# Minibinder design against a bacterial DUF2004 domain-containing protein

Target, a bacterial DUF2004 domain-containing protein: MTNRTLTTKLLGTLSYTQENGTTMDAVIPLDGKEVKINYSIFEKLTSEDYFKDIVTLTDQIPELHVKAKKTILEQFDENDTLTIYFEFHTDELPEEVLEVTECDAIENVTKEILIDKLVLSGVWFSENANNELDLTFDFKLLPEVSDELLVVRFDNKGEITGLTHES

Starting minibinder: MKIKKIIDTRIIEVEGKKYLTIIKLAKHHLLIDYYDANTLRRLNTLGFRIENGKVTEEEIDRYVEEVVEEIKKQ

Backbone model:
Amino acid sequence: MTNRTLTTKLLGTLSYTQENGTTMDAVIPLDGKEVKINYSIFEKLTSEDYFKDIVTLTDQIPELHVKAKKTILEQFDENDTLTIYFEFHTDELPEEVLEVTECDAIENVTKEILIDKLVLSGVWFSENANNELDLTFDFKLLPEVSDELLVVRFDNKGEITGLTHES
Amino acid sequence: MKIKKIIDTRIIEVEGKKYLTIIKLAKHHLLIDYYDANTLRRLNTLGFRIENGKVTEEEIDRYVEEVVEEIKKQ
Repeated sequence: MTNRTLTTKLLGTLSYTQENGTTMDAVIPLDGKEVKINYSIFEKLTSEDYFKDIVTLTDQIPELHVKAKKTILEQFDENDTLTIYFEFHTDELPEEVLEVTECDAIENVTKEILIDKLVLSGVWFSENANNELDLTFDFKLLPEVSDELLVVRFDNKGEITGLTHES
Repeated sequence: MKIKKIIDTRIIEVEGKKYLTIIKLAKHHLLIDYYDANTLRRLNTLGFRIENGKVTEEEIDRYVEEVVEEIKKQ
């Protein structure tokens, strides 16, 4: 088989060709912005269940976005990764944080405001080192001036498996 | 205008596995990214508060040991 199609409810039909290697992309409108979804499909992953999981998770992206921000909020005060991610920006780029949050002082910037301002900058389907489906959401607080990513990782069932900071 | 710079790179070994660490310095933070050394998959970043963009080698060694301890928890 040289071609495969993925029929999604959210994006319609996506086409994948094993012959030419293995990336395709799509765009979803989310919160009034266009978000790029990148599919990095390796030829070793030919199981029908793998492709069914991609279709299922694609159709769930809006719900997973809500779940991601809810998890970040729930862990905000207890997860050192989140503490450092946000404090890096408030300490190193305070004027930019105040501009984005529309606050007068850092002391008025709440966790709810910070999380509301996180920008989903990319969505990636790929495989992990065990050839299992790996879905990541890359968030940025200050996408125009900071390269720091807050990354939410999901397994093939849409359960969050980790929150990481990538600098 | 860059807010951080790479100041060191180290290979560490934890329980028989090797990790690449990249150490970055900002005005108020030192950040240590760590990766699986074989696949180069980025695993996480730890951050440490510092004073005025300055850090000693002894402090860097201590912060790298904190990365080792974090990896052991996983």

All structures and changes in binding described here are a model's predictions, and none was measured.

## The binder's third and fourth strands

In step 1, H29→W, on the binder's third strand, was predicted to boost binding. The histidine had rested against F88 and D91 of a target helix and hydrogen-bonded to E92. Tryptophan kept the backbone hydrogen bond to E92, moved its side-chain bond to D91, and extended the packing to the target's I84 and E87. Its larger ring probably suited a surface that mixes hydrophobic and acidic residues. Elsewhere, binder L31 gained contact with target H165, and binder N44 a hydrogen bond to target T81. This design became the incumbent.

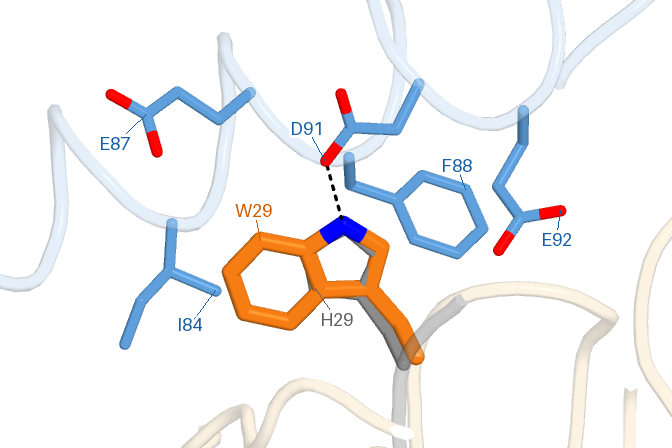
H29→W beside target I84, E87, F88, D91 and E92, with the old side chain in gray, the new one in orange and target residues in blue. Here and below, any dashes link polar atoms that lie close in one sampled model; some don't hold up in repeat predictions, and the text doesn't count them.

Step 2 tried N44→G on the fourth strand, and the modelled interface deteriorated. The asparagine had lain against target T164 while hydrogen-bonding to T81 and the backbone of H165, linking a target helix and strand. Glycine only grazed H165. Losing that link, and perhaps some strand rigidity, would explain the result.

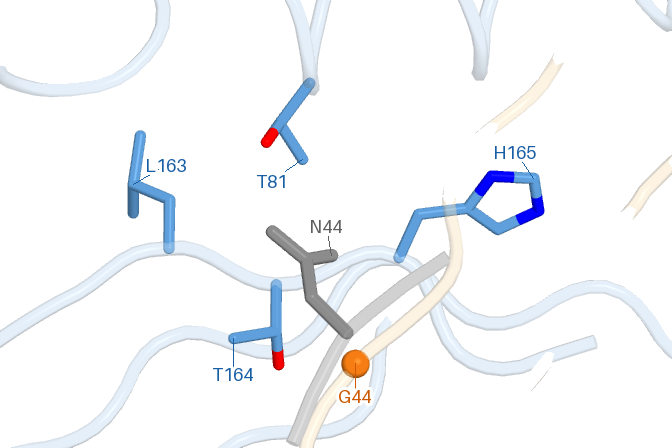
N44→G with target T81, L163, T164 and H165.

Step 3 combined L31→Y and R49→Y, and the variant ranked far worse. In the incumbent, the third-strand leucine had packed against target F88 and H165, and the fourth-strand arginine had formed salt bridges with E87 and D91. The model could not place the variant reliably, so its contacts were unknown. Crowding at position 31 was plausible, but neither tyrosine was tested alone.

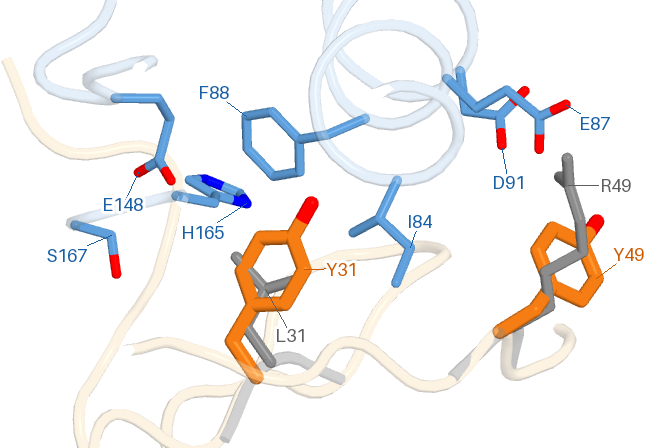
L31→Y and R49→Y with target residues including E87, F88, D91 and H165.

## The loop facing target E92

The loop substitution A26→I, in step 4, was predicted to diminish binding sharply. Alanine had touched target E92, and isoleucine touched F88 as well. However, binder I3 lost its packing on target F88 and L93, while binder K4 exchanged packing on S167 for a hydrogen bond. The bulkier side chain may have disturbed the fit of its neighbours.

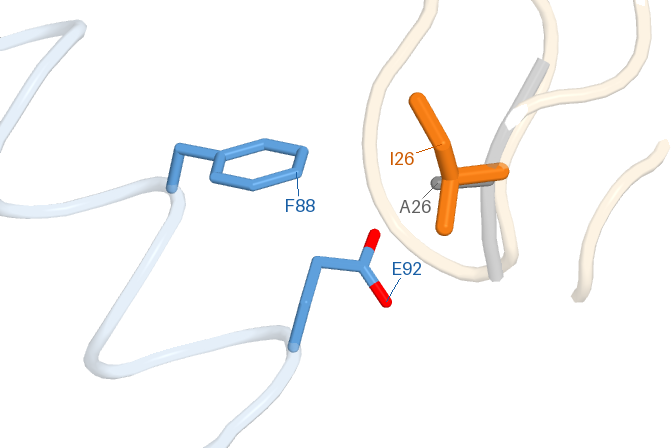
A26→I with target F88 and E92.

In step 5, H28→K in the same loop was predicted to be tolerated, with little change in rank. Lysine retained the packing on target D91 and the backbone hydrogen bond to E92, but not the packing on E92. Its positive charge formed no salt bridge with either acid, and the incumbent kept H28.

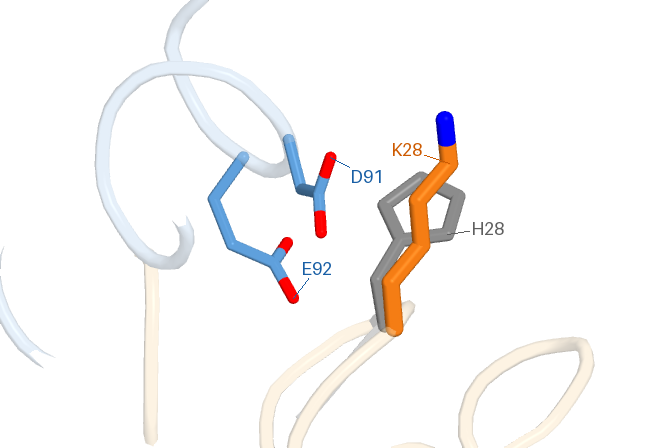
H28→K with target D91 and E92.

With A26→F in step 6, the binder was less likely to bind, by the model. The ring added target F88 to alanine's contact with E92. Binder K4 and K24 lost their contacts with target S167, K24 now pairing with E148. Binder D33 gained a hydrogen bond to S167 but came near the like-charged E148. Again, extra bulk seemed to shift the surrounding contacts at a net cost.

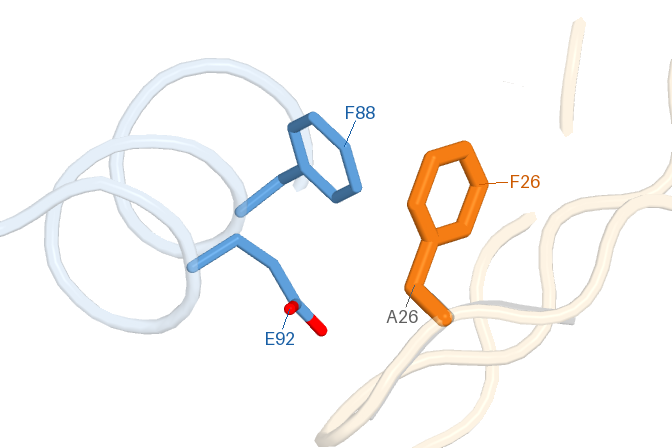
A26→F with target F88 and E92.

## The strand pairing at target H165

Step 7 paired L31→G with T45→V, which was predicted to be severely damaging. Binder L31 had covered target F88 and H165. T45, on the fourth strand, had packed on H165 and hydrogen-bonded to its backbone, including a backbone-to-backbone bond like those of a β-sheet. No dependable pose emerged for the variant. Glycine removed a hydrophobic side chain and valine removed a hydroxyl, and either loss or both could have been responsible.

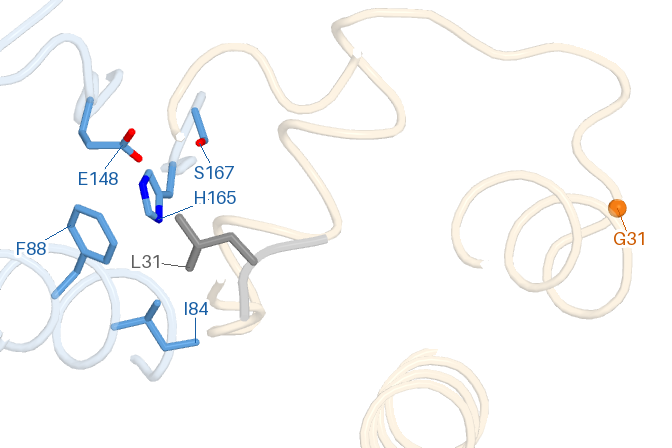
L31→G, with the variant laid onto the earlier design's pose, near target I84, F88, E148, H165 and S167.

## Loops around the target's helix and C-terminus

Step 8 introduced two loop substitutions, I3→L and R42→Q, and the modelled interface improved. Leucine packed on target F88 and L93, as isoleucine had. Glutamine stayed against E166 but lacked arginine's hydrogen bond to the backbone of S167. These contacts did not explain the gain, and neither substitution could be credited separately. Both were carried forward with W29 as the new incumbent.

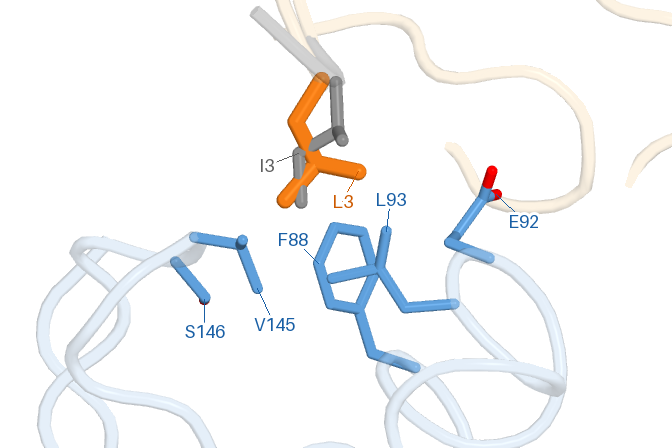
I3→L with target F88, E92, L93, V145 and S146.

K27→R, in step 9, left predicted binding about level and was not kept. Both residues hydrogen-bonded to target E92 through the binder's loop backbone, which probably made the choice between these basic side chains unimportant.

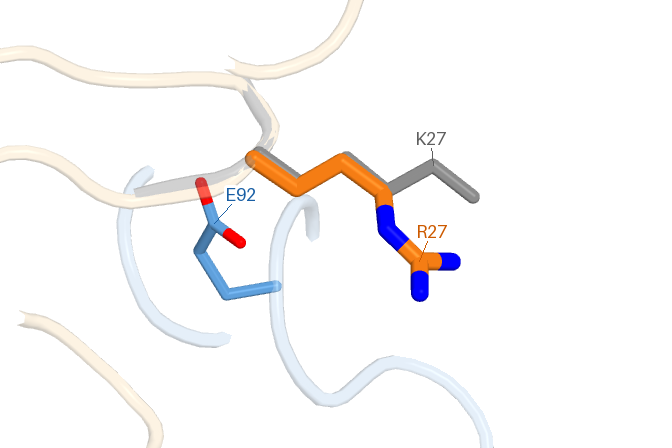
K27→R with target E92.

In step 10, A26→Q ranked worse. Glutamine touched target F88 and E92, as alanine did in this incumbent. Binder L3 lost its hold on F88 and L93, and binder K4 moved from S167 to F88. Aliphatic, aromatic and polar replacements had now all fared worse than alanine, suggesting that the position had little room to spare.

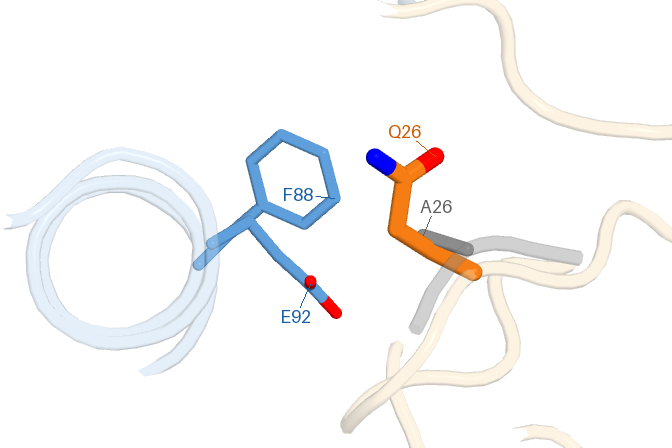
A26→Q with target F88 and E92.

Step 11 made L3→K together with the reversion Q42→R, a pair predicted to diminish binding. Lysine still touched target L93 but no longer F88, while arginine stayed on E166 and recovered its hydrogen bond to the backbone of S167. A charged residue may have suited that hydrophobic patch poorly, although the effects of the two substitutions could not be separated.

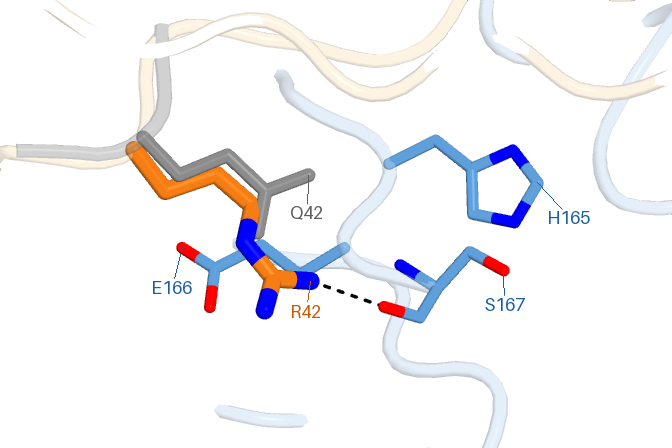
Q42→R with target H165, E166 and S167.

## The edges of the interface

H28→K returned in step 12 alongside N52→D, and the rank hardly moved. Lysine again kept the contact with target D91 and the backbone bond to E92 while giving up the packing on E92. Loop position 52 had no consistent contact with the target as either asparagine or aspartate, which probably explained why the added charge mattered little. Neither substitution was retained.

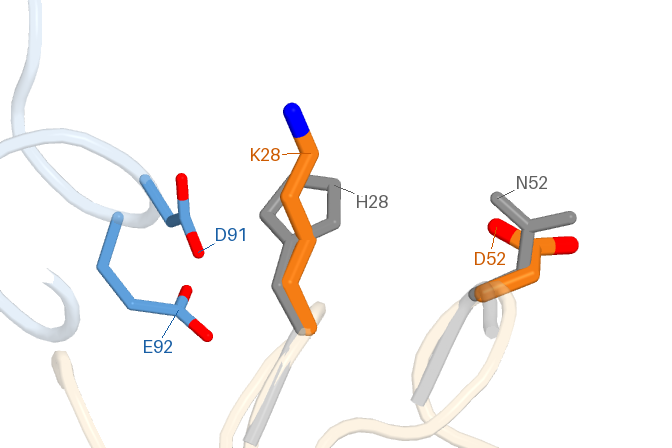
H28→K and N52→D with target D91 and E92.

Step 13, L43→I on the fourth strand, was predicted to be neutral. Either side chain only brushed target T164, so there was little to gain or lose, and leucine stayed.

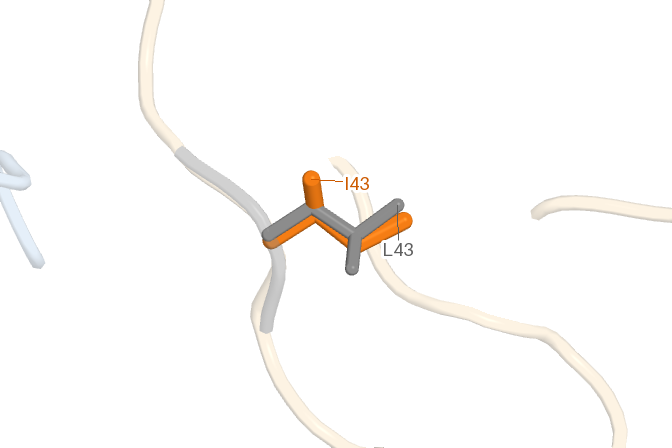
L43→I, with no target residue close enough to be drawn.

In step 14, H28→N was also predicted to be tolerated. Asparagine kept the packing and backbone bond to target E92, added another hydrogen bond to it, and replaced the packing on D91 with a bond to that residue's backbone. The added bonds brought no clear benefit, perhaps because water competes for them, and the incumbent stood.

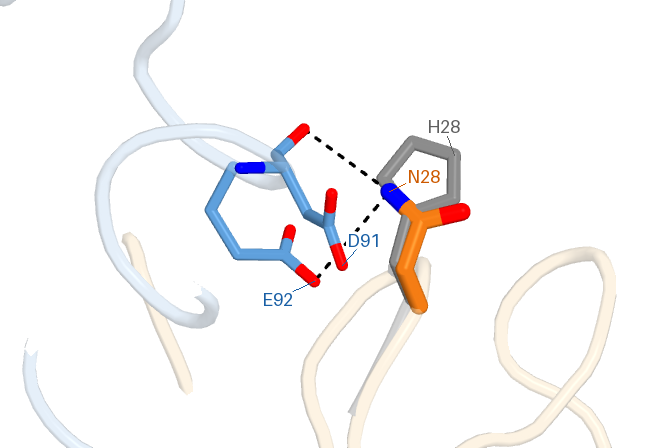
H28→N with target D91 and E92.

## The surface around target F88 and E148

The modelled interface deteriorated with L31→N in step 15. Leucine had been seated against target F88 and H165, whereas asparagine made only faint contact with them and with E148. Around target S167, binder K4 and K24 lost contacts, binder D33 and Q42 gained hydrogen bonds, and K4 moved onto F88. A shorter, polar side chain was probably a poor substitute for leucine against these rings.

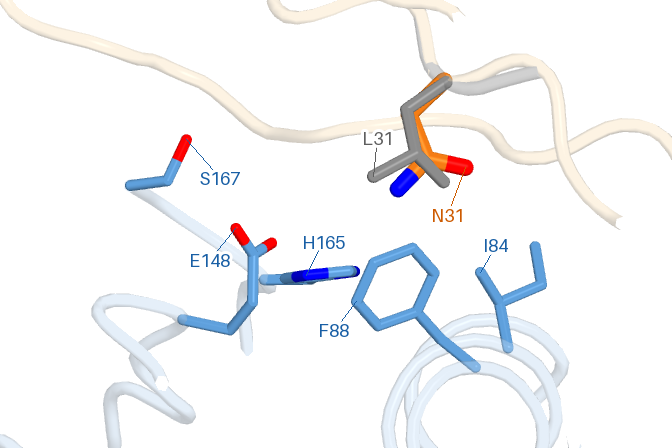
L31→N with target I84, F88, E148, H165 and S167.

R49→Q, in step 16, ranked about the same as the incumbent and was not adopted. Arginine's salt bridges with target E87 and D91 gave way to marginal contact, so they apparently contributed little. This hinted that L31→Y had been the greater problem in step 3, though tyrosine at position 49 might behave differently from glutamine.

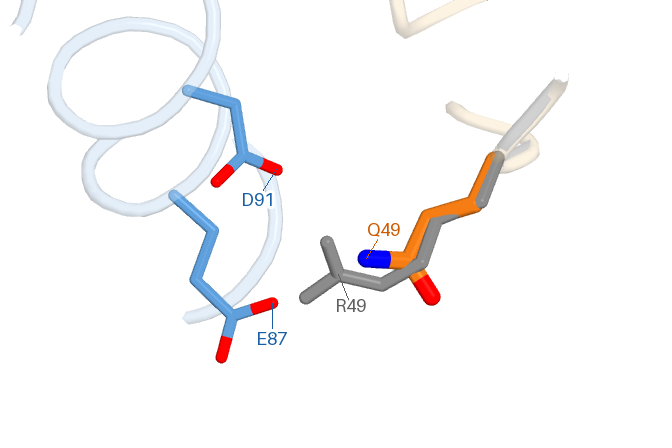
R49→Q with target E87 and D91.

Step 17 combined K4→D and L31→F, leaving the binder far less likely to bind, by the model. The loop lysine had formed a salt bridge with target E148 and rested on S167, whereas aspartate put a like charge beside E148. Phenylalanine still packed on F88 and H165. Binder H28 gained a hydrogen bond to target E92, but binder A26 and K27 lost their contacts with it, and N44 lost its bond to T81. Charge repulsion, crowding by the ring, or both may have shifted the binder.

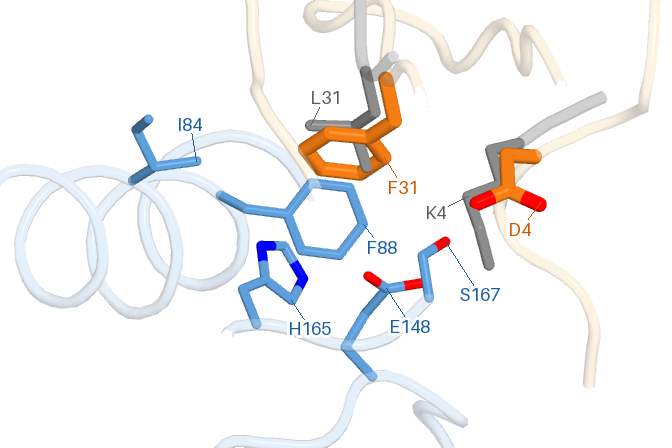
K4→D and L31→F with target I84, F88, E148, H165 and S167.

## The resulting complex

The best design was the incumbent from step 8, carrying I3→L, H29→W and R42→Q. It ranked far better than the starting minibinder, and its interface was predicted with confidence.

Final minibinder: MKLKKIIDTRIIEVEGKKYLTIIKLAKHWLLIDYYDANTLRQLNTLGFRIENGKVTEEEIDRYVEEVVEEIKKQ

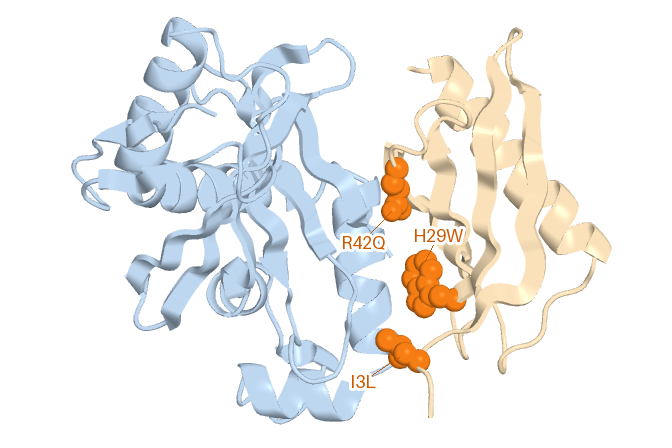
The whole final complex, with the target in pale blue, the binder in pale orange and the side chains that differ from the start as orange spheres.

## What the predictions favored for this target

The predictions favored hydrophobic cover around target F88, with hydrogen bonds at its borders. Binder position 29 did better with tryptophan, which spanned the helix from I84 to E92 and bonded to D91. Position 31 did best with leucine against F88 and H165: asparagine alone ranked worse, and glycine, phenylalanine and tyrosine each appeared in pairs that ranked far worse. Position 26 favored a small alanine over every larger residue tried. Leucine at position 3, on target F88 and L93, and glutamine at 42, on E166, were favored as a pair.

Along the target's last strand, the model preferred binder N44 to glycine, probably for its link between T81 and H165. Binder T45 against H165 and K4 opposite the acidic E148 also appeared worth keeping, though each was changed only alongside position 31. Positions 27, 28, 43, 49 and 52 accepted certain substitutions without predicted gain or loss.

The changes to avoid, on these predictions, were added bulk at position 26, departures from leucine at 31 and removal of the side chain at 44. With less certainty, so were a charge at position 3 and an acid facing target E148.